Designing a nanobody against a CoA-binding protein

An arginine sits between a histidine and a proline on the surface of a CoA-binding protein, offering a positive charge just where a loop runs into a helix. It belongs to the site that this nanobody is modelled to cover.

The target sequence is: MIESGADLNGRAGRSAPAVAGDPTTEILKTGRTVAVVGLSSRPHRPSHGVAQYLQSAGYRVIPVNPAETEVLGQKCYARLEDIPEHVDIVDVFRRSEFVPEIVEAAIRIGARSVWMQEGVMHAEAAERGRGAGLVVIVNKCILKEHIKRFRLPAD

The starting nanobody, our first lead, is: QWQLVESGGGLVQAGGSLRLSCTASGFEHSLSLMGWYRQTAGNEREWVALIYLDVNTTYADSVKGRFTISRDNAKNTVYLQMNSLKPEDTAVYYCTANSRASEVDPEEYWGQGTPVTVSS

Backbone model:
Amino acid sequence: MIESGADLNGRAGRSAPAVAGDPTTEILKTGRTVAVVGLSSRPHRPSHGVAQYLQSAGYRVIPVNPAETEVLGQKCYARLEDIPEHVDIVDVFRRSEFVPEIVEAAIRIGARSVWMQEGVMHAEAAERGRGAGLVVIVNKCILKEHIKRFRLPAD
Amino acid sequence: QWQLVESGGGLVQAGGSLRLSCTASGFEHSLSLMGWYRQTAGNEREWVALIYLDVNTTYADSVKGRFTISRDNAKNTVYLQMNSLKPEDTAVYYCTANSRASEVDPEEYWGQGTPVTVSS
Repeated sequence: MIESGADLNGRAGRSAPAVAGDPTTEILKTGRTVAVVGLSSRPHRPSHGVAQYLQSAGYRVIPVNPAETEVLGQKCYARLEDIPEHVDIVDVFRRSEFVPEIVEAAIRIGARSVWMQEGVMHAEAAERGRGAGLVVIVNKCILKEHIKRFRLPAD
Repeated sequence: QWQLVESGGGLVQAGGSLRLSCTASGFEHSLSLMGWYRQTAGNEREWVALIYLDVNTTYADSVKGRFTISRDNAKNTVYLQMNSLKPEDTAVYYCTANSRASEVDPEEYWGQGTPVTVSS
């Protein structure tokens, strides 16, 4: 099971919603701003659909993609460091080899969390982020985890 | 082993309606993404509608307001309700599914397609 990625998240199962002290639930509950790294402007791409879901759930979504100028009605930045406001969650859709530089950027801008989407895994970068005090989620879809905990309506 | 089986296509007059169905079977895991693409002769398949689990839906601009995607997870079936059909909706409609919502390592599956013809 790829998402179990050797328990990089420090948790094996996903059978029950976490209680209010769980770091994943806490960051989803208290976080307001999500920078989506690798967010595509093409509506059929998973990054687009996930970002659209986060907007519908009330998050402020900030696209980060050097190939784009605007996505989902929001100004798109080329780099995390270019974002002129606080970021709670850095949501990563880039290949795993780019994660270390994204984690370093997340630390530099004072983000609270790095969220590696499905298929994105980097053990050393995860340890680096956690050692710097970030909540690090690996190989999980933020949309799926949010639905599991909060159950948003379809409309 | 796996199958995506479409049904509900056919011939309909402009302004009419059709409901497409696609039932998934033989998959080891829940399908995160299901939806519909369509293709006219000589063209690439184009996106129509996608649904993530049973909550988050996206639509091509050309069908928004006319088509509705929905999903019954207990039956592992996705539906496309197509209303106010136009001749330009004529195409072969393909069911698609993905076991992950991933940009990095998507696992895409495709049905055989169901033809829809909208006559003026």

All structures and outcomes here are computed predictions, and none has been confirmed by experiment. Residues are numbered sequentially along each chain, without an antibody numbering scheme.

At the start, the nanobody's CDR3 loop reaches that arginine, R45, and the target's E118. CDR2 lies against target G49, L143 and I147, while framework residue W47 rests on target P43 and H44.

What does S102->I do in CDR3? It is expected to reduce affinity. The serine leans on target E118 and hydrogen-bonds to its backbone. Isoleucine has no hydroxyl for that bond, a plausible cost, although the variant cannot be placed reliably on the target.

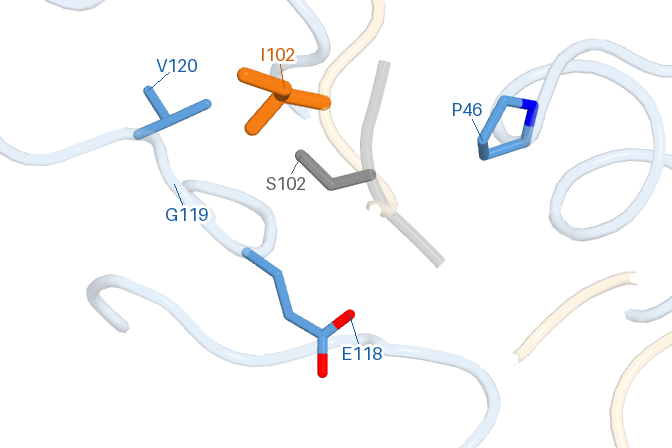
S102->I, with the old side chain in gray, the new one in orange, and target P46, E118, G119 and V120 in blue. Each close-up shows one of several predicted models, with close polar atoms joined by dashes; the text counts only contacts that most of the models share.

How about shortening side chains with S32->G/V55->A/E103->D? This is computed to be unfavorable. In the current lead, S32 hydrogen-bonds to target K144 and V55 touches target I147. Binder E103 forms a salt bridge with target R45, hydrogen-bonds to S47 and lies against P46 and F93. The new contacts are uncertain, and this variant alone cannot assign blame.

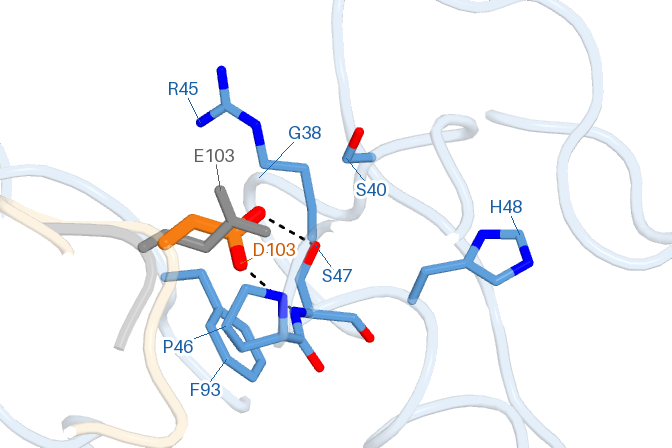
E103->D beside target R45, P46, S47 and F93.

What happens with E103->L? The variant is expected to be a weaker binder. Its position is unresolved, but leucine can neither pair with target R45 nor accept hydrogen bonds from S47, which suggests that this spot needs polar chemistry.

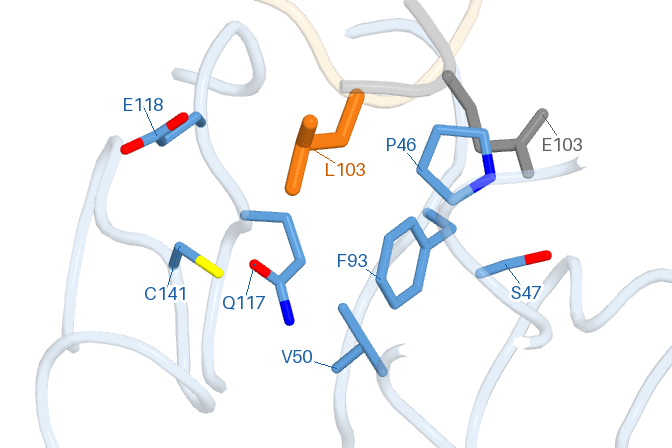
E103->L near target P46, S47 and F93.

How does L53->E/S102->H/E103->R fare? These mutations are expected to reduce affinity. Binder L53 only grazes target L143, K144 and I147, whereas S102 and E103 make polar contacts. Arginine at 103 might repel target R45, but no dependable structure supports that idea.

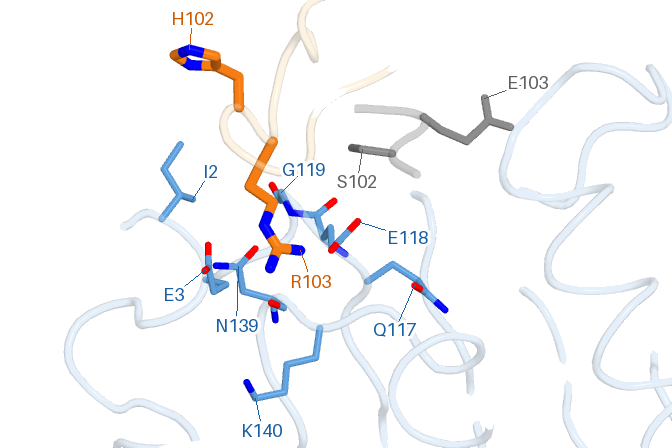
E103->R and S102->H overlaid on the earlier pose, with target Q117, E118 and G119.

What about S32->R in CDR1? It is computed to be unfavorable. A small hydrogen-bonding partner for target K144 becomes a long, positive side chain. Repulsion or crowding could be responsible, though the model settles on no clear arrangement.

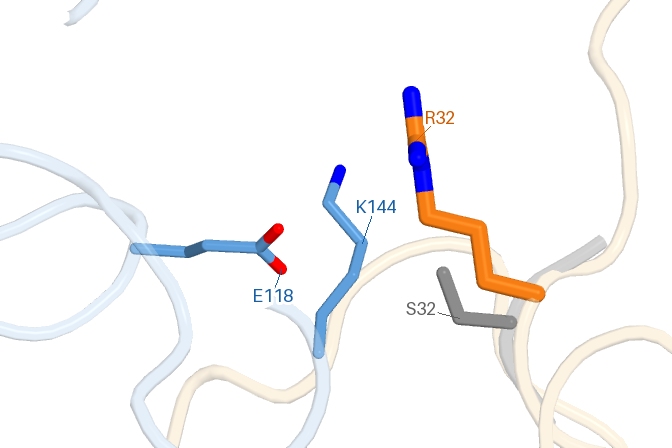
S32->R with target E118 and K144.

What comes of Y52->G/D54->G/S102->T? A weaker binder is expected. Binder Y52 covers target G49 and L143, D54 has no consistent partner, and S102 bonds to target E118. The glycines remove an aromatic ring and may loosen CDR2, but the geometry is uncertain and the threonine could also contribute.

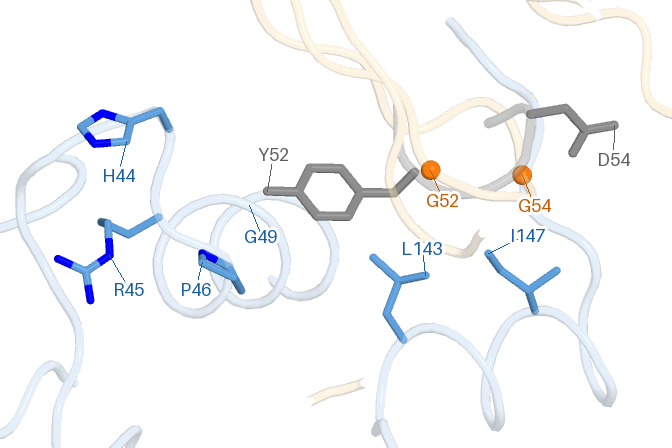
Y52->G and D54->G overlaid on the earlier pose, near target P46, G49 and L143.

And V55->T/S102->T/D105->L? This set is expected to reduce affinity. Threonine brings a hydroxyl to where V55 meets the nonpolar target I147, and adds a branch where S102 meets target E118. Binder D105 has no lasting contact to lose. Without a trustworthy pose, the cause stays open.

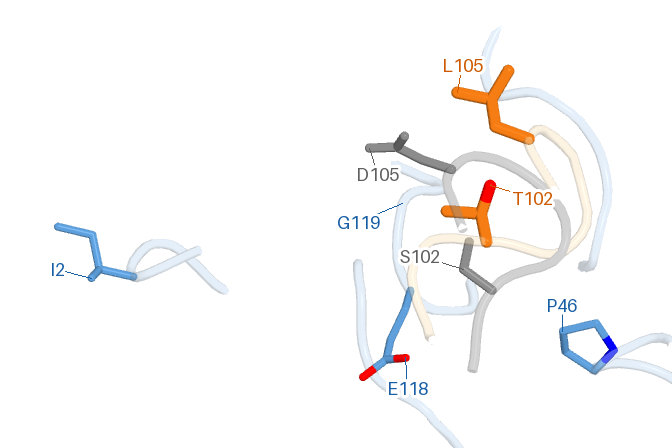
S102->T and D105->L with target P46, E118 and G119.

What if CDR2 takes L50->Y/Y52->N/L53->Y? The result is expected to be a much weaker binder. The leucine resting on target H44 grows, as does the peripheral L53, while the ring over target G49 and L143 shrinks to an amide. The surfaces may no longer match, and no convincing complex emerges.

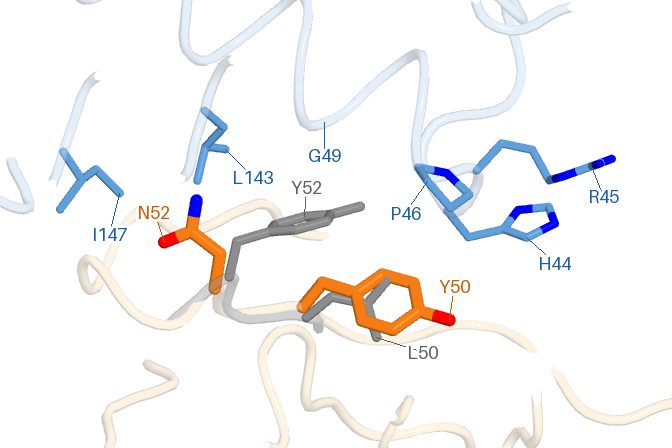
Y52->N and L50->Y overlaid on the earlier pose, beside target H44, G49 and L143.

What is the effect of V104->I? Predicted affinity is about the same, so the current lead stays. Valine touches target G119, whereas isoleucine reaches R94 and R95. Meanwhile, binder E103 loses its contact with target P46, so gains and losses may cancel.

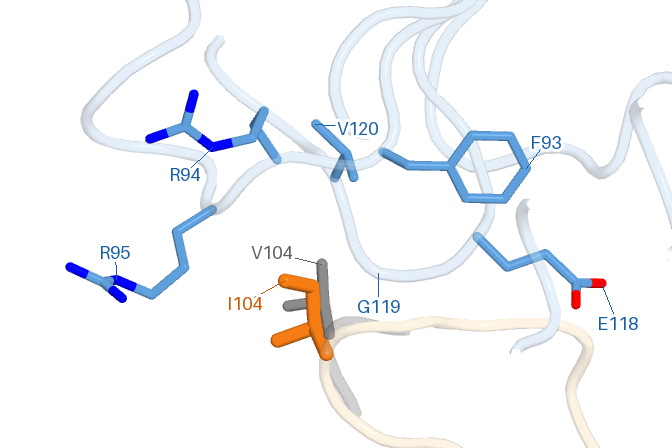
V104->I near target R94, R95 and G119.

How does L53->Y do alone? It is computed to be roughly neutral and is not kept. The tyrosine settles against target I147, which leucine only brushes, while binder E103 again slips off target P46. This hints that the earlier CDR2 combination suffers mainly from its mutations at 50 or 52.

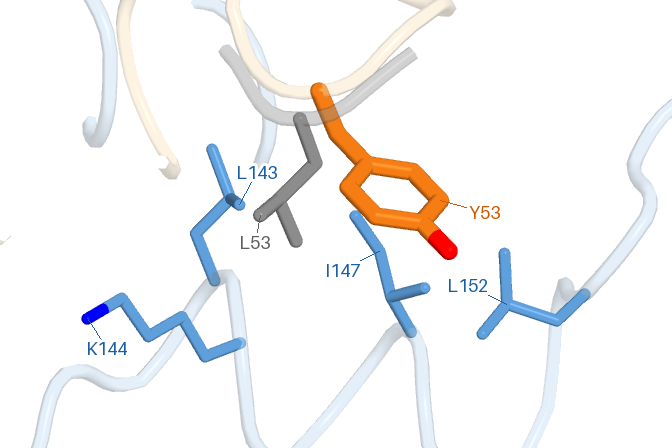
L53->Y with target L143, K144 and I147.

What follows from S32->K/V55->T/D105->N? Affinity is expected to fall. Lysine puts a like charge where serine bonds to target K144, and threonine makes the partner of target I147 more polar. Either could hurt, but the pose is unreliable, and the mutation at the noncontacting D105 cannot be excluded.

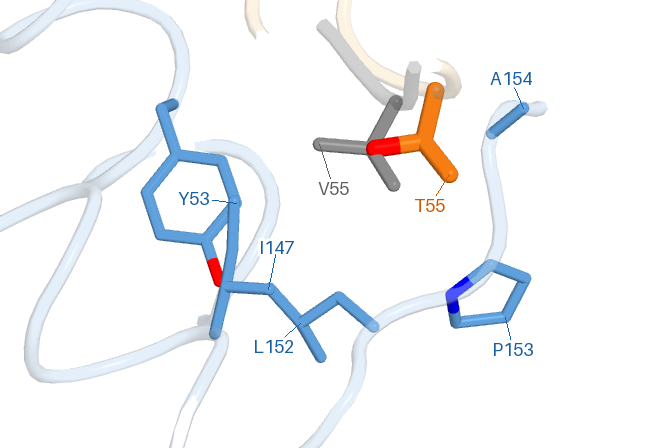
V55->T overlaid on the earlier pose, near target Y53, I147 and L152.

What does an aromatic ring do in V104->F? Little change in affinity is expected, and valine stays. Phenylalanine trades target G119 for F93, R94, R95 and V120, and CDR2 gains contacts with target K144 and Y53. Possibly offsetting this, binder W47 leaves target H44, Y52 leaves target G49, and S102 loses its hydrogen bond to target E118.

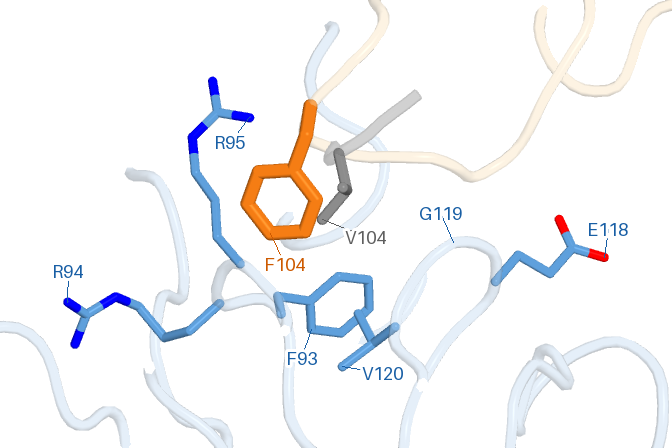
V104->F among target F93, R94, R95 and V120.

How about V55->M/S102->F/E103->Q? It is computed to be strongly unfavorable. Glutamine lacks the charge that pairs with target R45, phenylalanine lacks the hydroxyl that bonds to target E118, and methionine needs more room by target I147. Any of these may matter, as the variant has no well-defined placement.

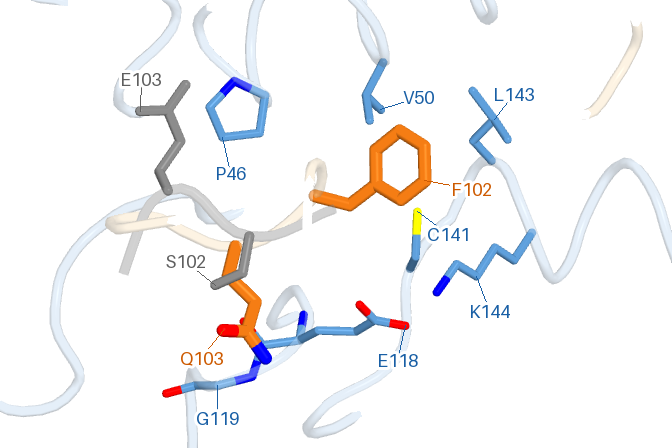
E103->Q and S102->F with target P46, E118 and G119.

What does E103->D do by itself? It is expected to enhance affinity greatly, and this variant becomes the current lead. Aspartate still lies against target R45 and S47 and keeps the hydrogen bonds to S47, while its backbone now bonds to R45. The salt bridge and the contacts with target P46 and F93 disappear, as does the packing of binder S102 against target E118.

The contacts alone do not explain so large a gain. Perhaps the shorter acid sits with less strain at the start of the helix, where backbone amides commonly welcome a carboxylate. The result also implicates S32->G, V55->A or both in the earlier variant that carried this aspartate.

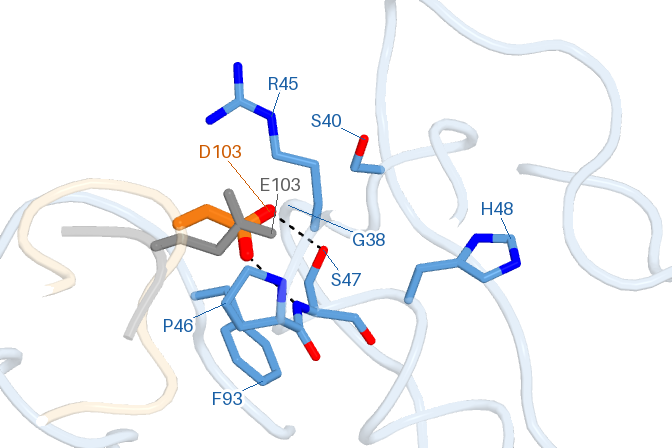
E103->D with target S40, R45, S47 and H48.

On this background, what does S32->K/V55->Y/N56->I do? It is expected to reduce affinity sharply. In the current lead, S32 hydrogen-bonds to target E118 and K144, V55 meets target I147, and N56 bonds to the backbone of target G49 while touching Y53. Lost hydrogen bonds and added bulk are both candidates, but the new interface is too uncertain to read.

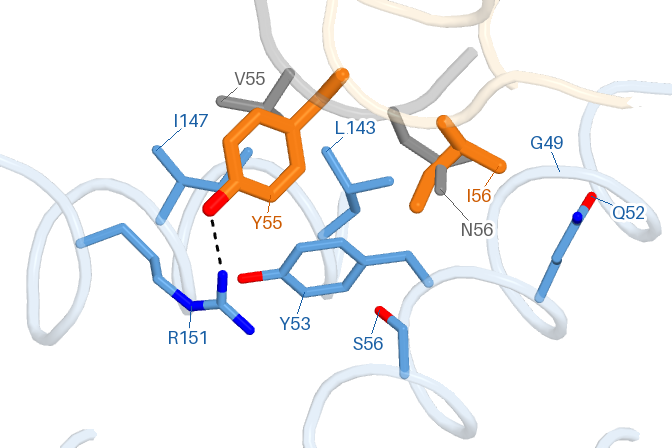
N56->I and V55->Y near target G49, Y53 and I147.

What about N56->V/T58->N/V104->I? This variant is expected to be a stronger binder and becomes the current lead. V56 gives up the hydrogen bond to target G49 and instead nestles against G49, Q52 and Y53. Where T58 only skims target P43 and Q52, N58 hydrogen-bonds to the P43 backbone and to Q52. I104 adds target R94 to the existing R95 contact, and binder L53 and V55 pick up target L143 and Y53, respectively. Since V104->I alone is neutral in the starting design, the CDR2 pair may matter more, though neither mutation is isolated.

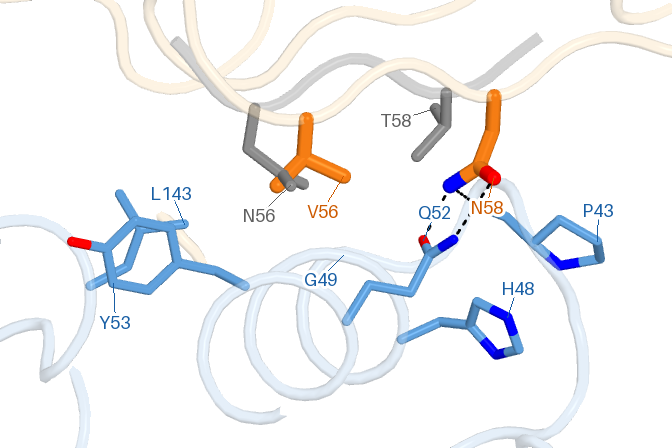
N56->V and T58->N beside target P43, G49, Q52 and Y53.

How does Y52->L/V55->D/R100->G fare? It is computed to be highly unfavorable and is dropped. In the current lead, Y52 covers target P46, V50 and L143, V55 sits among target Y53, L143 and I147, and R100 lies along target E118. No credible pose results, but smaller side chains at 52 and 100 and a charge in a hydrophobic patch could each be costly.

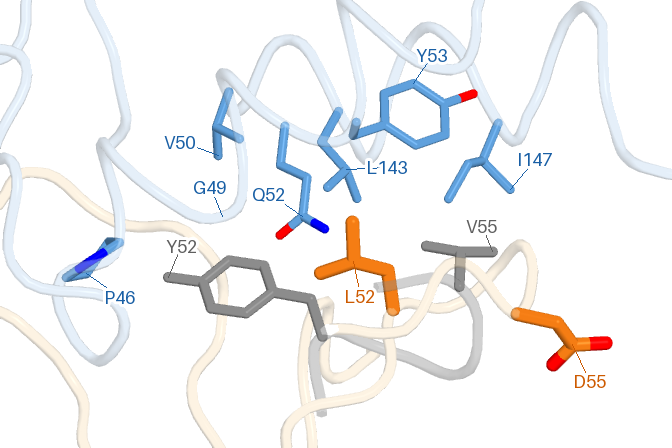
Y52->L and V55->D with target P46, Y53, L143 and I147.

The best design overall carries N56->V/T58->N/E103->D/V104->I. It is expected to be a much stronger binder than the start, and its interface is predicted with moderate confidence.

Its sequence is: QWQLVESGGGLVQAGGSLRLSCTASGFEHSLSLMGWYRQTAGNEREWVALIYLDVVTNYADSVKGRFTISRDNAKNTVYLQMNSLKPEDTAVYYCTANSRASDIDPEEYWGQGTPVTVSS

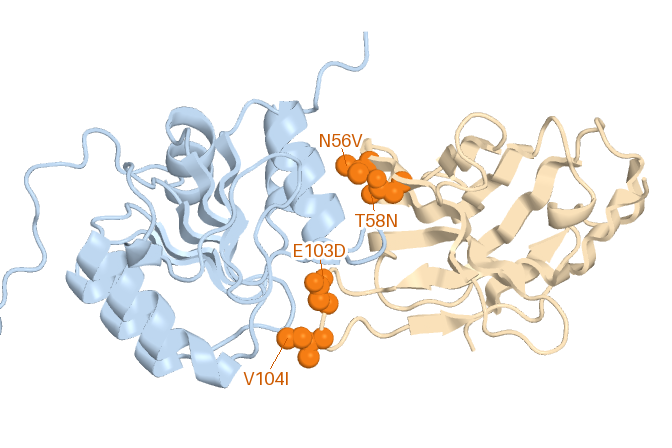
The final complex, with the target in pale blue, the nanobody in pale orange and the mutated side chains as orange spheres.

What does this target want from a binder? The predictions favor a short acid at binder position 103, against target R45 and S47. They also favor a largely hydrophobic CDR2 face, with tyrosine at 52 and valines at 55 and 56, over the target helices bearing V50, Y53, L143 and I147. Beside it, binder W47 and L50 cover target H44, and asparagine at 58 supplies hydrogen bonds to target P43 and Q52.

Serine is preferred at binder positions 32 and 102, near target K144 and E118, while 104 accepts several hydrophobic side chains and 53 tolerates tyrosine. The clearest things to avoid are leucine at 103, isoleucine at 102 and a long positive side chain at 32. Removing the ring at 52 or making 55 polar also looks risky, although that evidence comes only from combined mutations.